Client: The target is a DUF2914 domain-containing protein from Myxococcota, perhaps only one domain of it. The binder is a nanobody of 112 residues.
Target sequence: MKSTRWIVMGLCLALSSTAFAEAAKGDVAAEVKAGTGVEKRAVVGEGTTFPAGTTVWVWSRVKGAEGSVKHVWKRDGNPVWTATLRVGSRLWSTQSRRTIPKAGAWEVDVQTADGASIGTIAFTVQ
Starting nanobody, which serves as the first reference: EVQLVESGGGLVQAGGSLRLSCVASGIDFEKSFLAWYRQPPGNERDWVATIDSEDAVEADSVKGRFTVSRDNAKNTLYLQMNSLEPEDTATYYCWDQNDEIWGQGTLVTVSS

The two are predicted to dock like this:
């Protein structure tokens, strides 16, 4: 029983893609996409590369969480903004957005309220 | 025009079963996050179950007793309710998250 929790933490340290798969094997997971908009809770202009000045939307499909999740926006590996987002059922879509004025490498980490990573998306602004 | 119409509610004895239906029109049925909520008398609406193109999830309070499903050919969302308890008495609503539209509800009364 305690080894499963240790293994999940250890695997999160081992590989980024394996860590996401291991975090997603629990009861809670998120599918994450980025785009130029969200319409009727679906991503439009989906991609991973955007011009400087774009308002980038990050959408997540959250399964197994309830209450809230966080989108932690990171620039060049550093957290710069956290959006706290309502999750009204254990299968729920939610989104955040940010206008990004200059080039950079971005990641948005979707986290439970307790800070566990349940999915991520990386994109670049050029 | 978007419309969700529930049916199948009624009076049932504890331990009994009902199946609720929600017929949808004017929505992208297959791609929507479709849900059942319920409002017990004098209380807030509570989430019961949600289904989308890939998954179906039921609230812990009804897991094992209620099953959400859908028939894409009929644009119909279902809630199979088994082992009903008096605490399940509520108006049951169909909800489309993508369009943010509610049905008008169907009453389920579970007698002891």
């Amino acid at each position: 029983m305690k080894s499963t929790r240790w293994i999940v933490m250890g695997l999160c340290l081992a590989l980024s893609s394996t860590a996401f798969a291991e975090a997603a094997k629990g009861d809670v997971a998120a599918e994450v996409k980025a785009g130029t908009g969200v319409e009727k809770r679906a991503v439009v202009g989906e991609g991973t590369t955007f011009p400087a000045g774009t308002t980038v939307w990050v959408w997540s499909r959250v399964k197994g969480a309830e209450g809230s999740v966080k989108h932690v926006w990171k620039r060049d590996g550093n957290p710069v903004w956290t959006a706290t987002l309502r999750v009204g059922s254990r299968l729920w879509s939610t989104q955040s957005r940010r206008t990004i004025p200059k080039a950079g490498a971005w990641e948005v980490d979707v986290q439970t309220a307790d800070g566990a990573s349940i999915g991520t998306i990386a994109f670049t602004v050029q | 025009e978007v419309q969700l119409v529930e049916s199948g509610g009624g009076l049932v004895q504890a331990g009994g079963s009902l199946r609720l239906s929600c017929v949808a029109s004017g929505i992208d049925f297959e791609k929507s996050f479709l849900a059942w909520y319920r409002q017990p008398p004098g209380n807030e609406r509570d989430w019961v179950a949600t289904i989308d193109s890939e998954d179906a999830v039921e609230a812990d309070s009804v897991k094992g007793r209620f099953t959400v499903s859908r028939d894409n050919a009929k644009n119909t969302l279902y809630l199979q309710m088994n082992s009903l308890e008096p605490e399940d008495t509520a108006t049951y609503y169909c909800w489309d998250q993508n369009d943010e539209i509610w049905g008008q509800g169907t009453l389920v009364t579970v007698s002891s």
What is this target, and where does the nanobody sit on it?

Consultant: DUF marks a domain of unknown function, so the surface itself has to be the guide. Everything here is in silico: a model computes both the structures and the outcomes, nothing is measured, and whether any design really binds is unknown. Residues are numbered sequentially along each chain, not by an antibody scheme.

The target's strands contribute Arg61, Lys63, Leu91, Trp92 and Ser93, and its loops add Lys40, Arg41, Gly64, Glu66, Gly88, Ser89 and Arg90. The site is therefore mostly basic, with a hydrophobic patch at Leu91 and Trp92. On the binder, Phe33 in CDR1 covers that patch. In CDR2, Asp52 and Asp55 form salt bridges with the target's Arg61, and Asp55 also pairs with Lys63. In CDR3, Trp95 rests on Trp92, while Asp99 and Glu100 pair with Lys40 and Arg41.

Client: Where does the variant with aspartate 52 to phenylalanine and valine 57 to tyrosine, both in CDR2, stand relative to the reference in predicted binding?

Consultant: Far behind the reference, which stays as it is. Asp52 starts with a salt bridge to the target's Arg61 and contact with Leu91; Val57 lies against Lys63, Arg90 and Leu91. The model finds no placement it trusts for the variant, so there are no new contacts to read. Losing the charge opposite Arg61 may contribute, but the edits come as a pair.

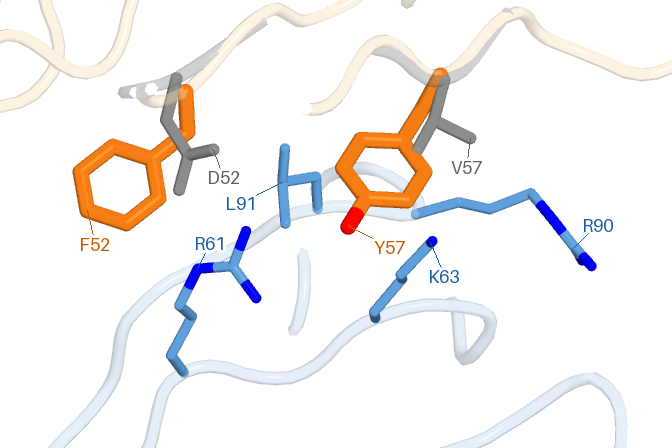
Aspartate 52 to phenylalanine and valine 57 to tyrosine near the target's Arg61, Lys63, Arg90 and Leu91, with the variant laid onto the earlier design's pose; old side chains are gray, new ones orange and target residues blue. Throughout, dashed lines are the polar contacts of just the one model drawn; the description keeps to bonds found in a majority of the models.

Client: Is alanine 56 to serine, together with valine 57 to tyrosine, likely to be harmful to binding?

Consultant: Yes, likely very harmful by the prediction, and the reference stands. Ala56 has no lasting contact with the target, while Val57 covers Lys63, Arg90 and Leu91. The variant's pose is again too uncertain to interpret, so the contacts don't explain the drop.

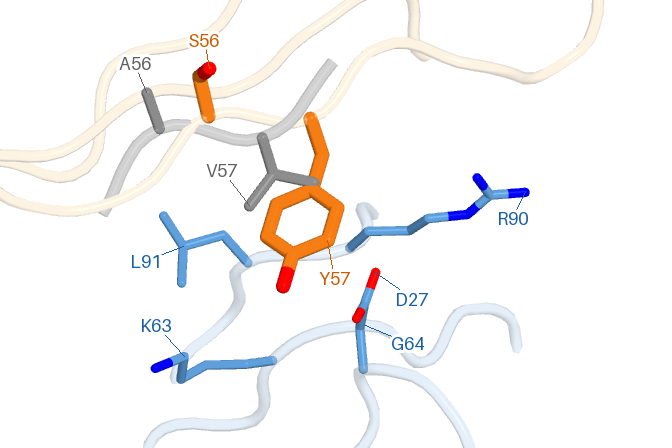
Alanine 56 to serine and valine 57 to tyrosine, with the target's Asp27, Lys63, Gly64, Arg90 and Leu91.

Client: Which direction does the predicted affinity move with threonine 50 to valine, aspartate 52 to phenylalanine and valine 57 to tyrosine?

Consultant: Sharply downward, so nothing is carried forward. Val50 keeps Thr50's contact with the target's Leu91 but loses its hydrogen bond to Ser89. Phe52 still touches Arg61, without the salt bridge. Tyr57 reaches Gly64, Arg90 and Leu91 but leaves Lys63. Trp47 gains a hydrogen bond to Glu66, which evidently doesn't compensate. The lost polar and charged pairings are a plausible cost, shared among three edits.

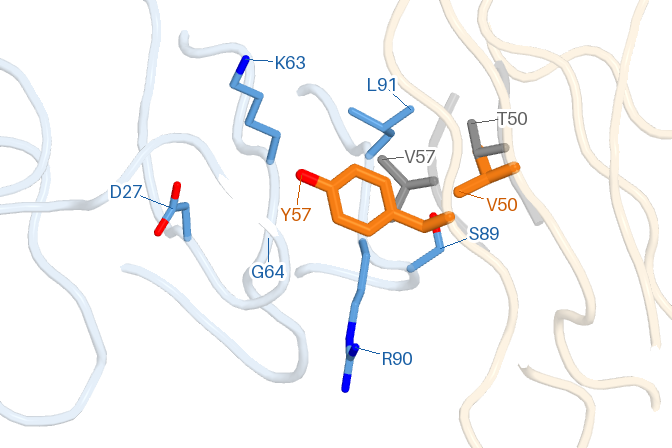
Threonine 50 to valine and valine 57 to tyrosine, with the target's Asp27, Lys63, Gly64, Ser89, Arg90 and Leu91.

Client: Imagine a version that differs from the reference only by phenylalanine 33 to isoleucine, aspartate 52 to phenylalanine and valine 57 to tyrosine. How does its predicted affinity compare?

Consultant: Much lower than the reference, which is kept. Phe33 lies across the target's Arg61, Leu91, Trp92 and Ser93, Asp52 pairs with Arg61, and Val57 covers Lys63, Arg90 and Leu91. None of the replacements settles into a reliable modelled position, so the loss can't be assigned to any one of them.

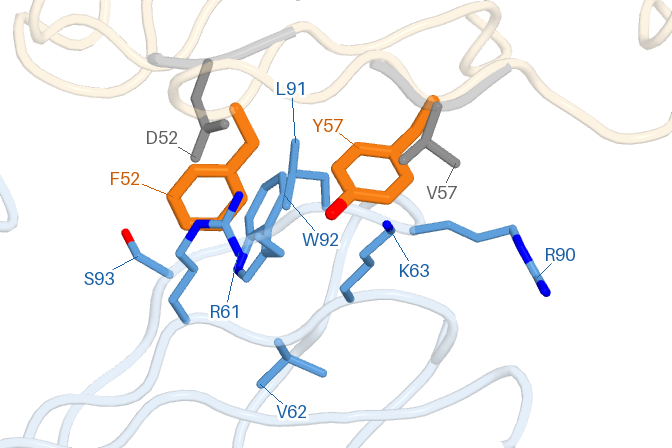
Aspartate 52 to phenylalanine and valine 57 to tyrosine around the target's Arg61, Val62, Lys63, Arg90, Leu91, Trp92 and Ser93, with the variant laid onto the earlier design's pose.

Client: Does the combination of threonine 50 to tyrosine in CDR2 with asparagine 98 to glutamine and aspartate 99 to glutamate in CDR3 sacrifice predicted binding strength?

Consultant: Yes, a great deal of it, and the reference is unchanged. Thr50 hydrogen-bonds to the target's Ser89 and touches Leu91, Asn98's side chain hydrogen-bonds to the backbone of Lys40, and Asp99 forms a salt bridge with Lys40. Glutamate preserves the charge at 99, but the variant has no dependable pose. Tyrosine's extra bulk at 50 is one possible culprit among three.

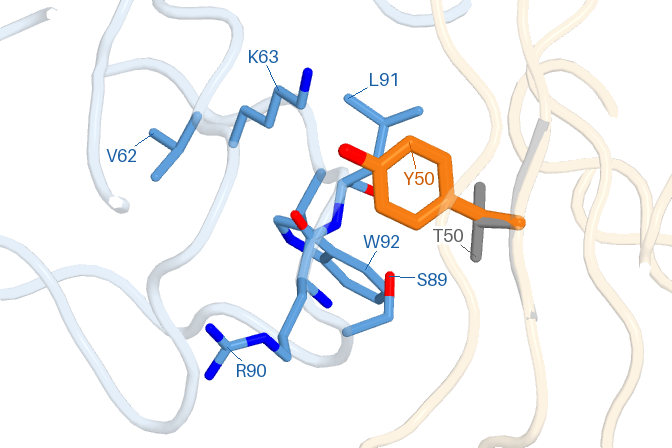
Threonine 50 to tyrosine beside the target's Val62, Lys63, Ser89, Arg90, Leu91 and Trp92, with the variant laid onto the earlier design's pose.

Client: Where does the variant with phenylalanine 33 to isoleucine, valine 57 to tyrosine and asparagine 98 to tryptophan stand relative to the reference in predicted binding?

Consultant: Behind the reference, clearly though not drastically, so the edits are dropped. Ile33 keeps the target's Trp92 and Ser93 but leaves Arg61 and Leu91. Tyr57 holds all of Val57's contacts. Trp98 gives up the hydrogen bond to Lys40 and spreads over Val38, Arg41, Trp59, Ser93 and Gln95. The whole pose shifts, and Asp99 trades Lys40 for Arg41. The size of tryptophan may drive that shift.

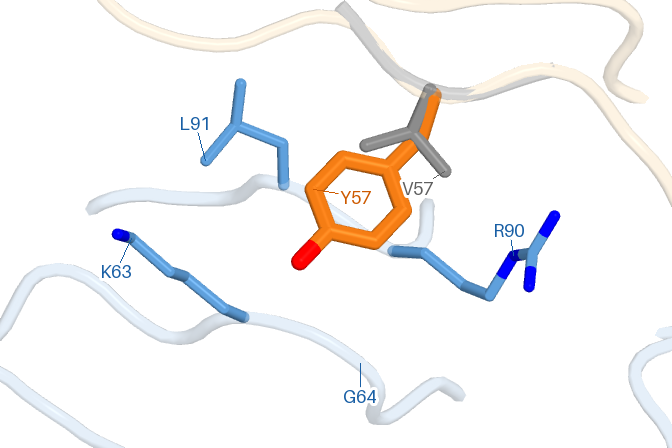
Valine 57 to tyrosine with the target's Lys63, Gly64, Arg90 and Leu91, the old binder laid onto the new pose.

Client: Is the pair threonine 50 to valine and aspartate 52 to phenylalanine likely to be harmful to binding?

Consultant: Yes, very harmful according to the model, and the reference remains. Val50 keeps the target's Leu91 but not the hydrogen bond to Ser89. Phe52 touches Arg61 and Leu91 but can't form Asp52's salt bridge. Phe33 newly reaches Trp59, and Trp47 gains Glu66. In this background, the lost pairing with Arg61 is a reasonable suspect.

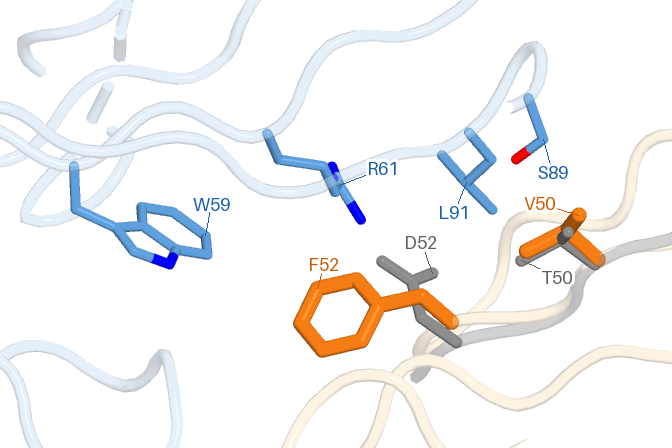
Threonine 50 to valine and aspartate 52 to phenylalanine near the target's Trp59, Arg61, Ser89 and Leu91, the old binder laid onto the new pose.

Client: Which direction does the predicted affinity move with three CDR2 edits: aspartate 52 to asparagine, aspartate 55 to tyrosine and valine 57 to lysine?

Consultant: Steeply downward, and none is retained. Asp52 pairs with the target's Arg61, Asp55 with Arg61 and Lys63, and Val57 rests on Lys63, Arg90 and Leu91. The edits remove two negative charges and add a positive one beside a basic surface. Repulsion is the likely reason, although the variant's own pose is unreliable.

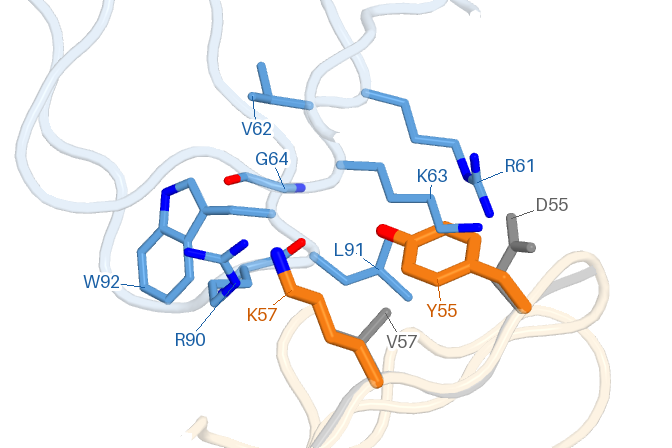
Aspartate 55 to tyrosine and valine 57 to lysine by the target's Arg61, Val62, Lys63, Gly64, Arg90, Leu91 and Trp92, with the variant laid onto the earlier design's pose.

Client: Imagine a version that differs from the reference only by phenylalanine 33 to methionine and valine 57 to tyrosine. How does its predicted affinity compare?

Consultant: Higher than the reference, so both edits are carried forward. Met33 keeps the target's Leu91 and Trp92 while releasing Arg61 and Ser93. Tyr57 stays on Lys63 and Arg90 and adds Gly64. Trp47 now touches Glu66, and Gln97's backbone hydrogen-bonds to Arg41. Methionine probably suits the hydrophobic patch, but the pair is not separated here.

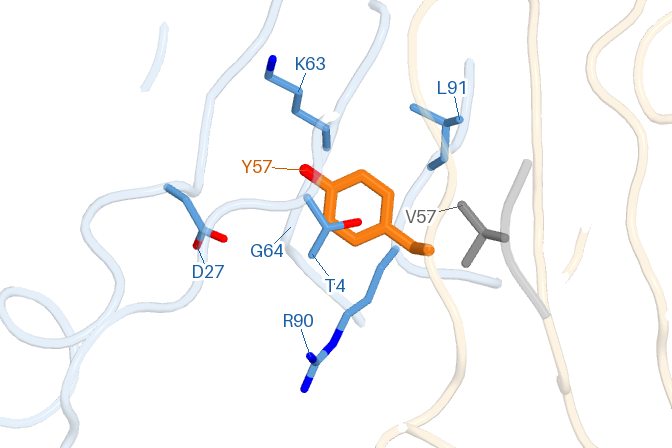
Valine 57 to tyrosine with the target's Thr4, Asp27, Lys63, Gly64, Arg90 and Leu91.

Client: Does aspartate 55 to alanine, combined with glutamate 100 to arginine, sacrifice predicted binding strength?

Consultant: Yes, heavily, and the reference with Met33 and Tyr57 holds. Asp55 forms salt bridges with the target's Arg61 and Lys63, and Glu100 forms one with Arg41. Alanine can't replace the first, and arginine sets like charge against like at the second. That probably explains much of the loss, though no trustworthy pose shows it.

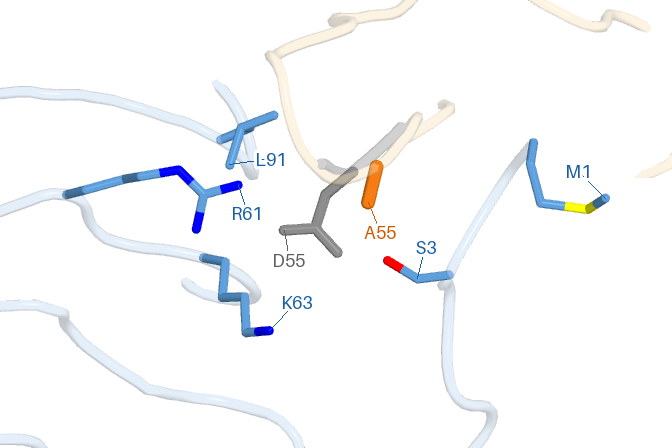
Aspartate 55 to alanine near the target's Met1, Ser3, Arg61, Lys63 and Leu91, with the variant laid onto the earlier design's pose.

Client: Where does the variant with threonine 50 to valine and aspartate 52 to phenylalanine, now made on Met33 and Tyr57, stand relative to the reference in predicted binding?

Consultant: Ahead of the reference, so the new one carries Met33, Val50, Phe52 and Tyr57. The contacts don't explain the gain. Val50 keeps the target's Leu91 and loses Ser89; Phe52 keeps only contact with Arg61. Salt bridges from Glu54 and Asp55 to Arg61 also disappear, while Met33 gains Arg61 and Trp47 hydrogen-bonds to Glu66. The same pair falls far behind with Phe33, with or without Tyr57, so methionine 33 appears to make it tolerable.

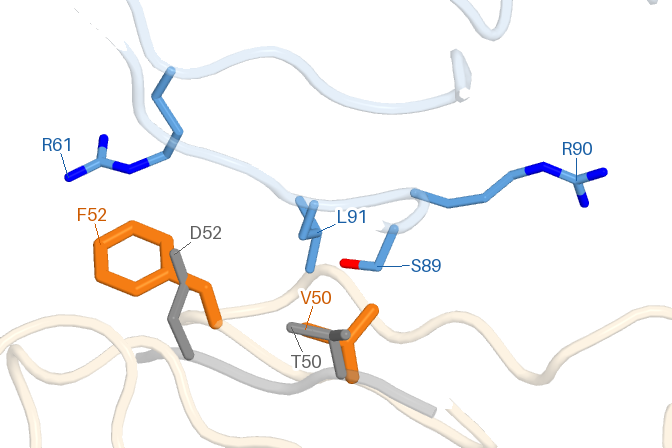
Threonine 50 to valine and aspartate 52 to phenylalanine with the target's Arg61, Ser89, Arg90 and Leu91.

Client: Is aspartate 55 to leucine, together with asparagine 98 to isoleucine, likely to be harmful to binding?

Consultant: Yes, the prediction is strongly unfavorable, and the reference stays. Asp55 forms a salt bridge with the target's Lys63 and touches Leu91, while Asn98 hydrogen-bonds to the backbone of Lys40. Leucine and isoleucine can do neither polar job, which is a likely reason, but the variant has no firm pose.

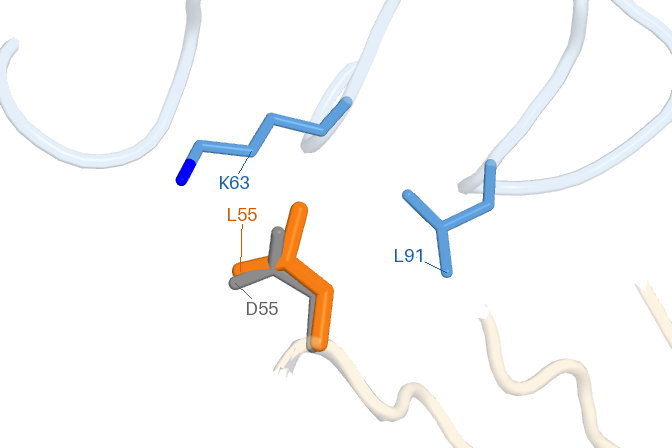
Aspartate 55 to leucine beside the target's Lys63 and Leu91, with the variant laid onto the earlier design's pose.

Client: Which direction does the predicted affinity move with valine 50 to leucine, tyrosine 57 to leucine and asparagine 98 to methionine?

Consultant: Far downward, so the reference is untouched. Val50 sits on the target's Leu91, Tyr57 spans Lys63, Gly64, Arg90 and Leu91, and Asn98 bonds to Lys40's backbone. Methionine can't supply that side-chain hydrogen bond, and leucine lacks tyrosine's aromatic ring. Either may matter, but the modelled pose is too uncertain to tell.

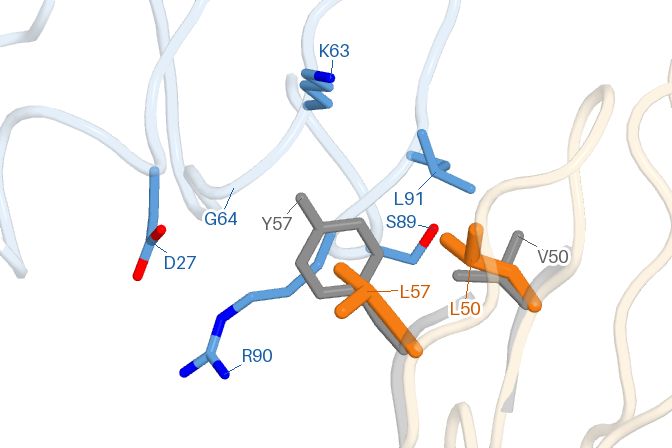
Valine 50 to leucine and tyrosine 57 to leucine near the target's Asp27, Lys63, Gly64, Ser89, Arg90 and Leu91, with the variant laid onto the earlier design's pose.

Client: Imagine a version that differs from the reference only by phenylalanine 52 to serine and asparagine 98 to aspartate. How does its predicted affinity compare?

Consultant: Lower than the reference, by a plain margin, and neither edit is kept. Ser52 loses Phe52's contact with the target's Arg61 and only grazes Leu91. Asp98 loses the hydrogen bond to Lys40 and makes just slight contact with Lys40 and Arg41. Met33 also comes away from Trp92. Serine is probably too small to fill phenylalanine's place.

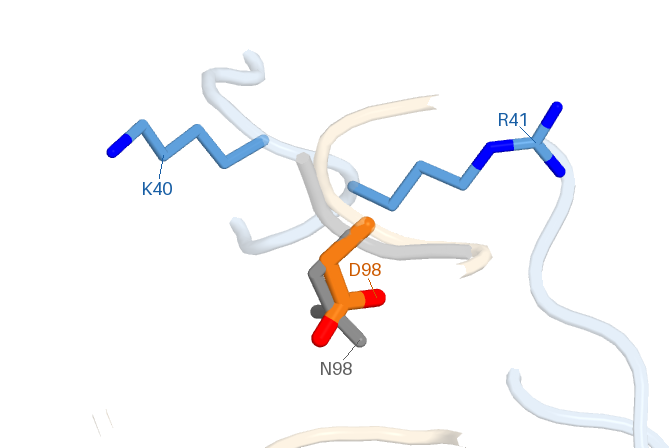
Asparagine 98 to aspartate with the target's Lys40 and Arg41.

Client: Does the set aspartate 55 to glycine, glutamine 97 to tyrosine and glutamate 100 to asparagine sacrifice predicted binding strength?

Consultant: Yes, severely, and the reference is retained. Asp55 pairs with the target's Lys63, Glu100 pairs with Arg41, and Gln97 hydrogen-bonds to Arg41 and to the backbone of Ser93. Removing two acids from a basic site is the likeliest problem, though the replacements have no settled pose and can't be judged singly.

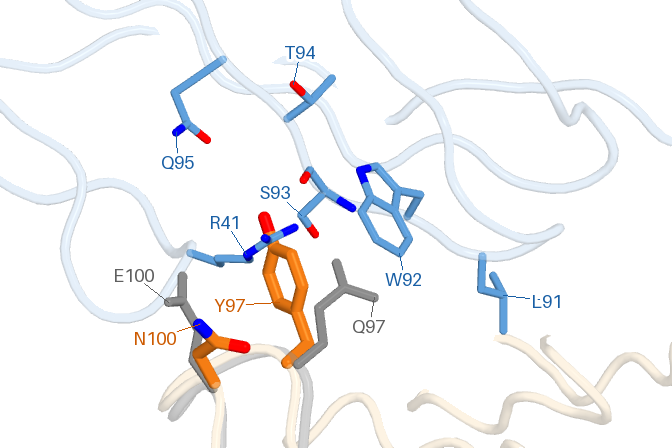
Glutamine 97 to tyrosine and glutamate 100 to asparagine by the target's Arg41, Leu91, Trp92, Ser93, Thr94 and Gln95, with the variant laid onto the earlier design's pose.

Client: Where does the variant with methionine 33 to isoleucine, phenylalanine 52 to aspartate and tyrosine 57 to phenylalanine stand relative to the reference in predicted binding?

Consultant: Ahead of the reference, and all three edits are adopted alongside Val50. Ile33 keeps the target's Leu91 and Trp92 but leaves Arg61. Asp52, the starting residue restored, regains its salt bridge with Arg61, and Asp55 pairs with Arg61 again. Phe57 keeps every contact of Tyr57, so the hydroxyl seems dispensable. The recovered charge pairing is a likely contributor, not a proven one.

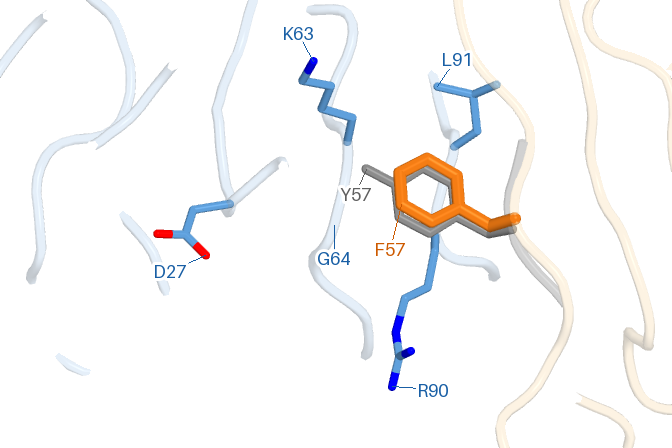
Tyrosine 57 to phenylalanine with the target's Asp27, Lys63, Gly64, Arg90 and Leu91.

Client: Which design is best overall?

Consultant: This latest one, predicted to be far better than the start. It differs at three positions: phenylalanine 33 to isoleucine, threonine 50 to valine, and valine 57 to phenylalanine.
Best design: EVQLVESGGGLVQAGGSLRLSCVASGIDFEKSILAWYRQPPGNERDWVAVIDSEDAFEADSVKGRFTVSRDNAKNTLYLQMNSLEPEDTATYYCWDQNDEIWGQGTLVTVSS

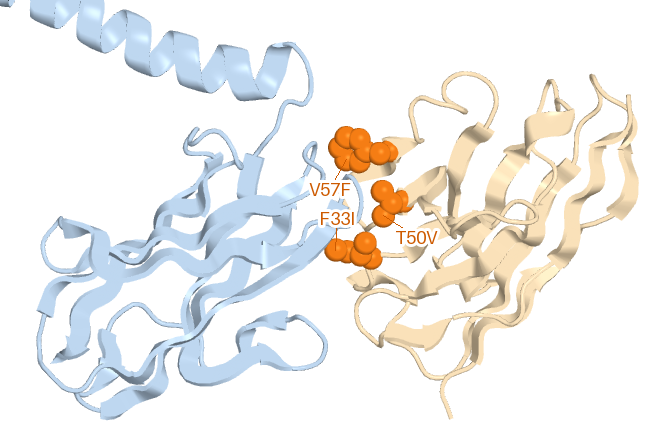
The whole final complex, target in pale blue and binder in pale orange, with the side chains that differ from the start shown as orange spheres.

Client: What, then, does this target want from a binder?

Consultant: The predictions favor acids facing the basic residues and compact hydrophobic side chains on Leu91 and Trp92. At binder position 33, methionine and then isoleucine appear in the improved designs, but isoleucine also appears in two losing combinations, so it needs the right partners. At 50, valine fits against Leu91 in the best design; tyrosine and leucine occur only in losing sets.

At 52, aspartate is the favored choice for Arg61. Phenylalanine is accepted only alongside Met33, and asparagine and serine both appear in losing variants. At 55, aspartate looks worth keeping: tyrosine, alanine, leucine and glycine all coincide with large predicted losses. At 57, an aromatic ring suits the stretch from Lys63 to Arg90, given a suitable residue at 33, whereas lysine and leucine fare badly in company.

In CDR3, Gln97, Asn98, Asp99 and Glu100 serve Lys40, Arg41 and Ser93, and every variant that changes any of them falls behind. Those edits always come in combination, so the blame is shared. What the predictions advise against is adding positive charge here, stripping out the acids, or trading Asn98 for another residue.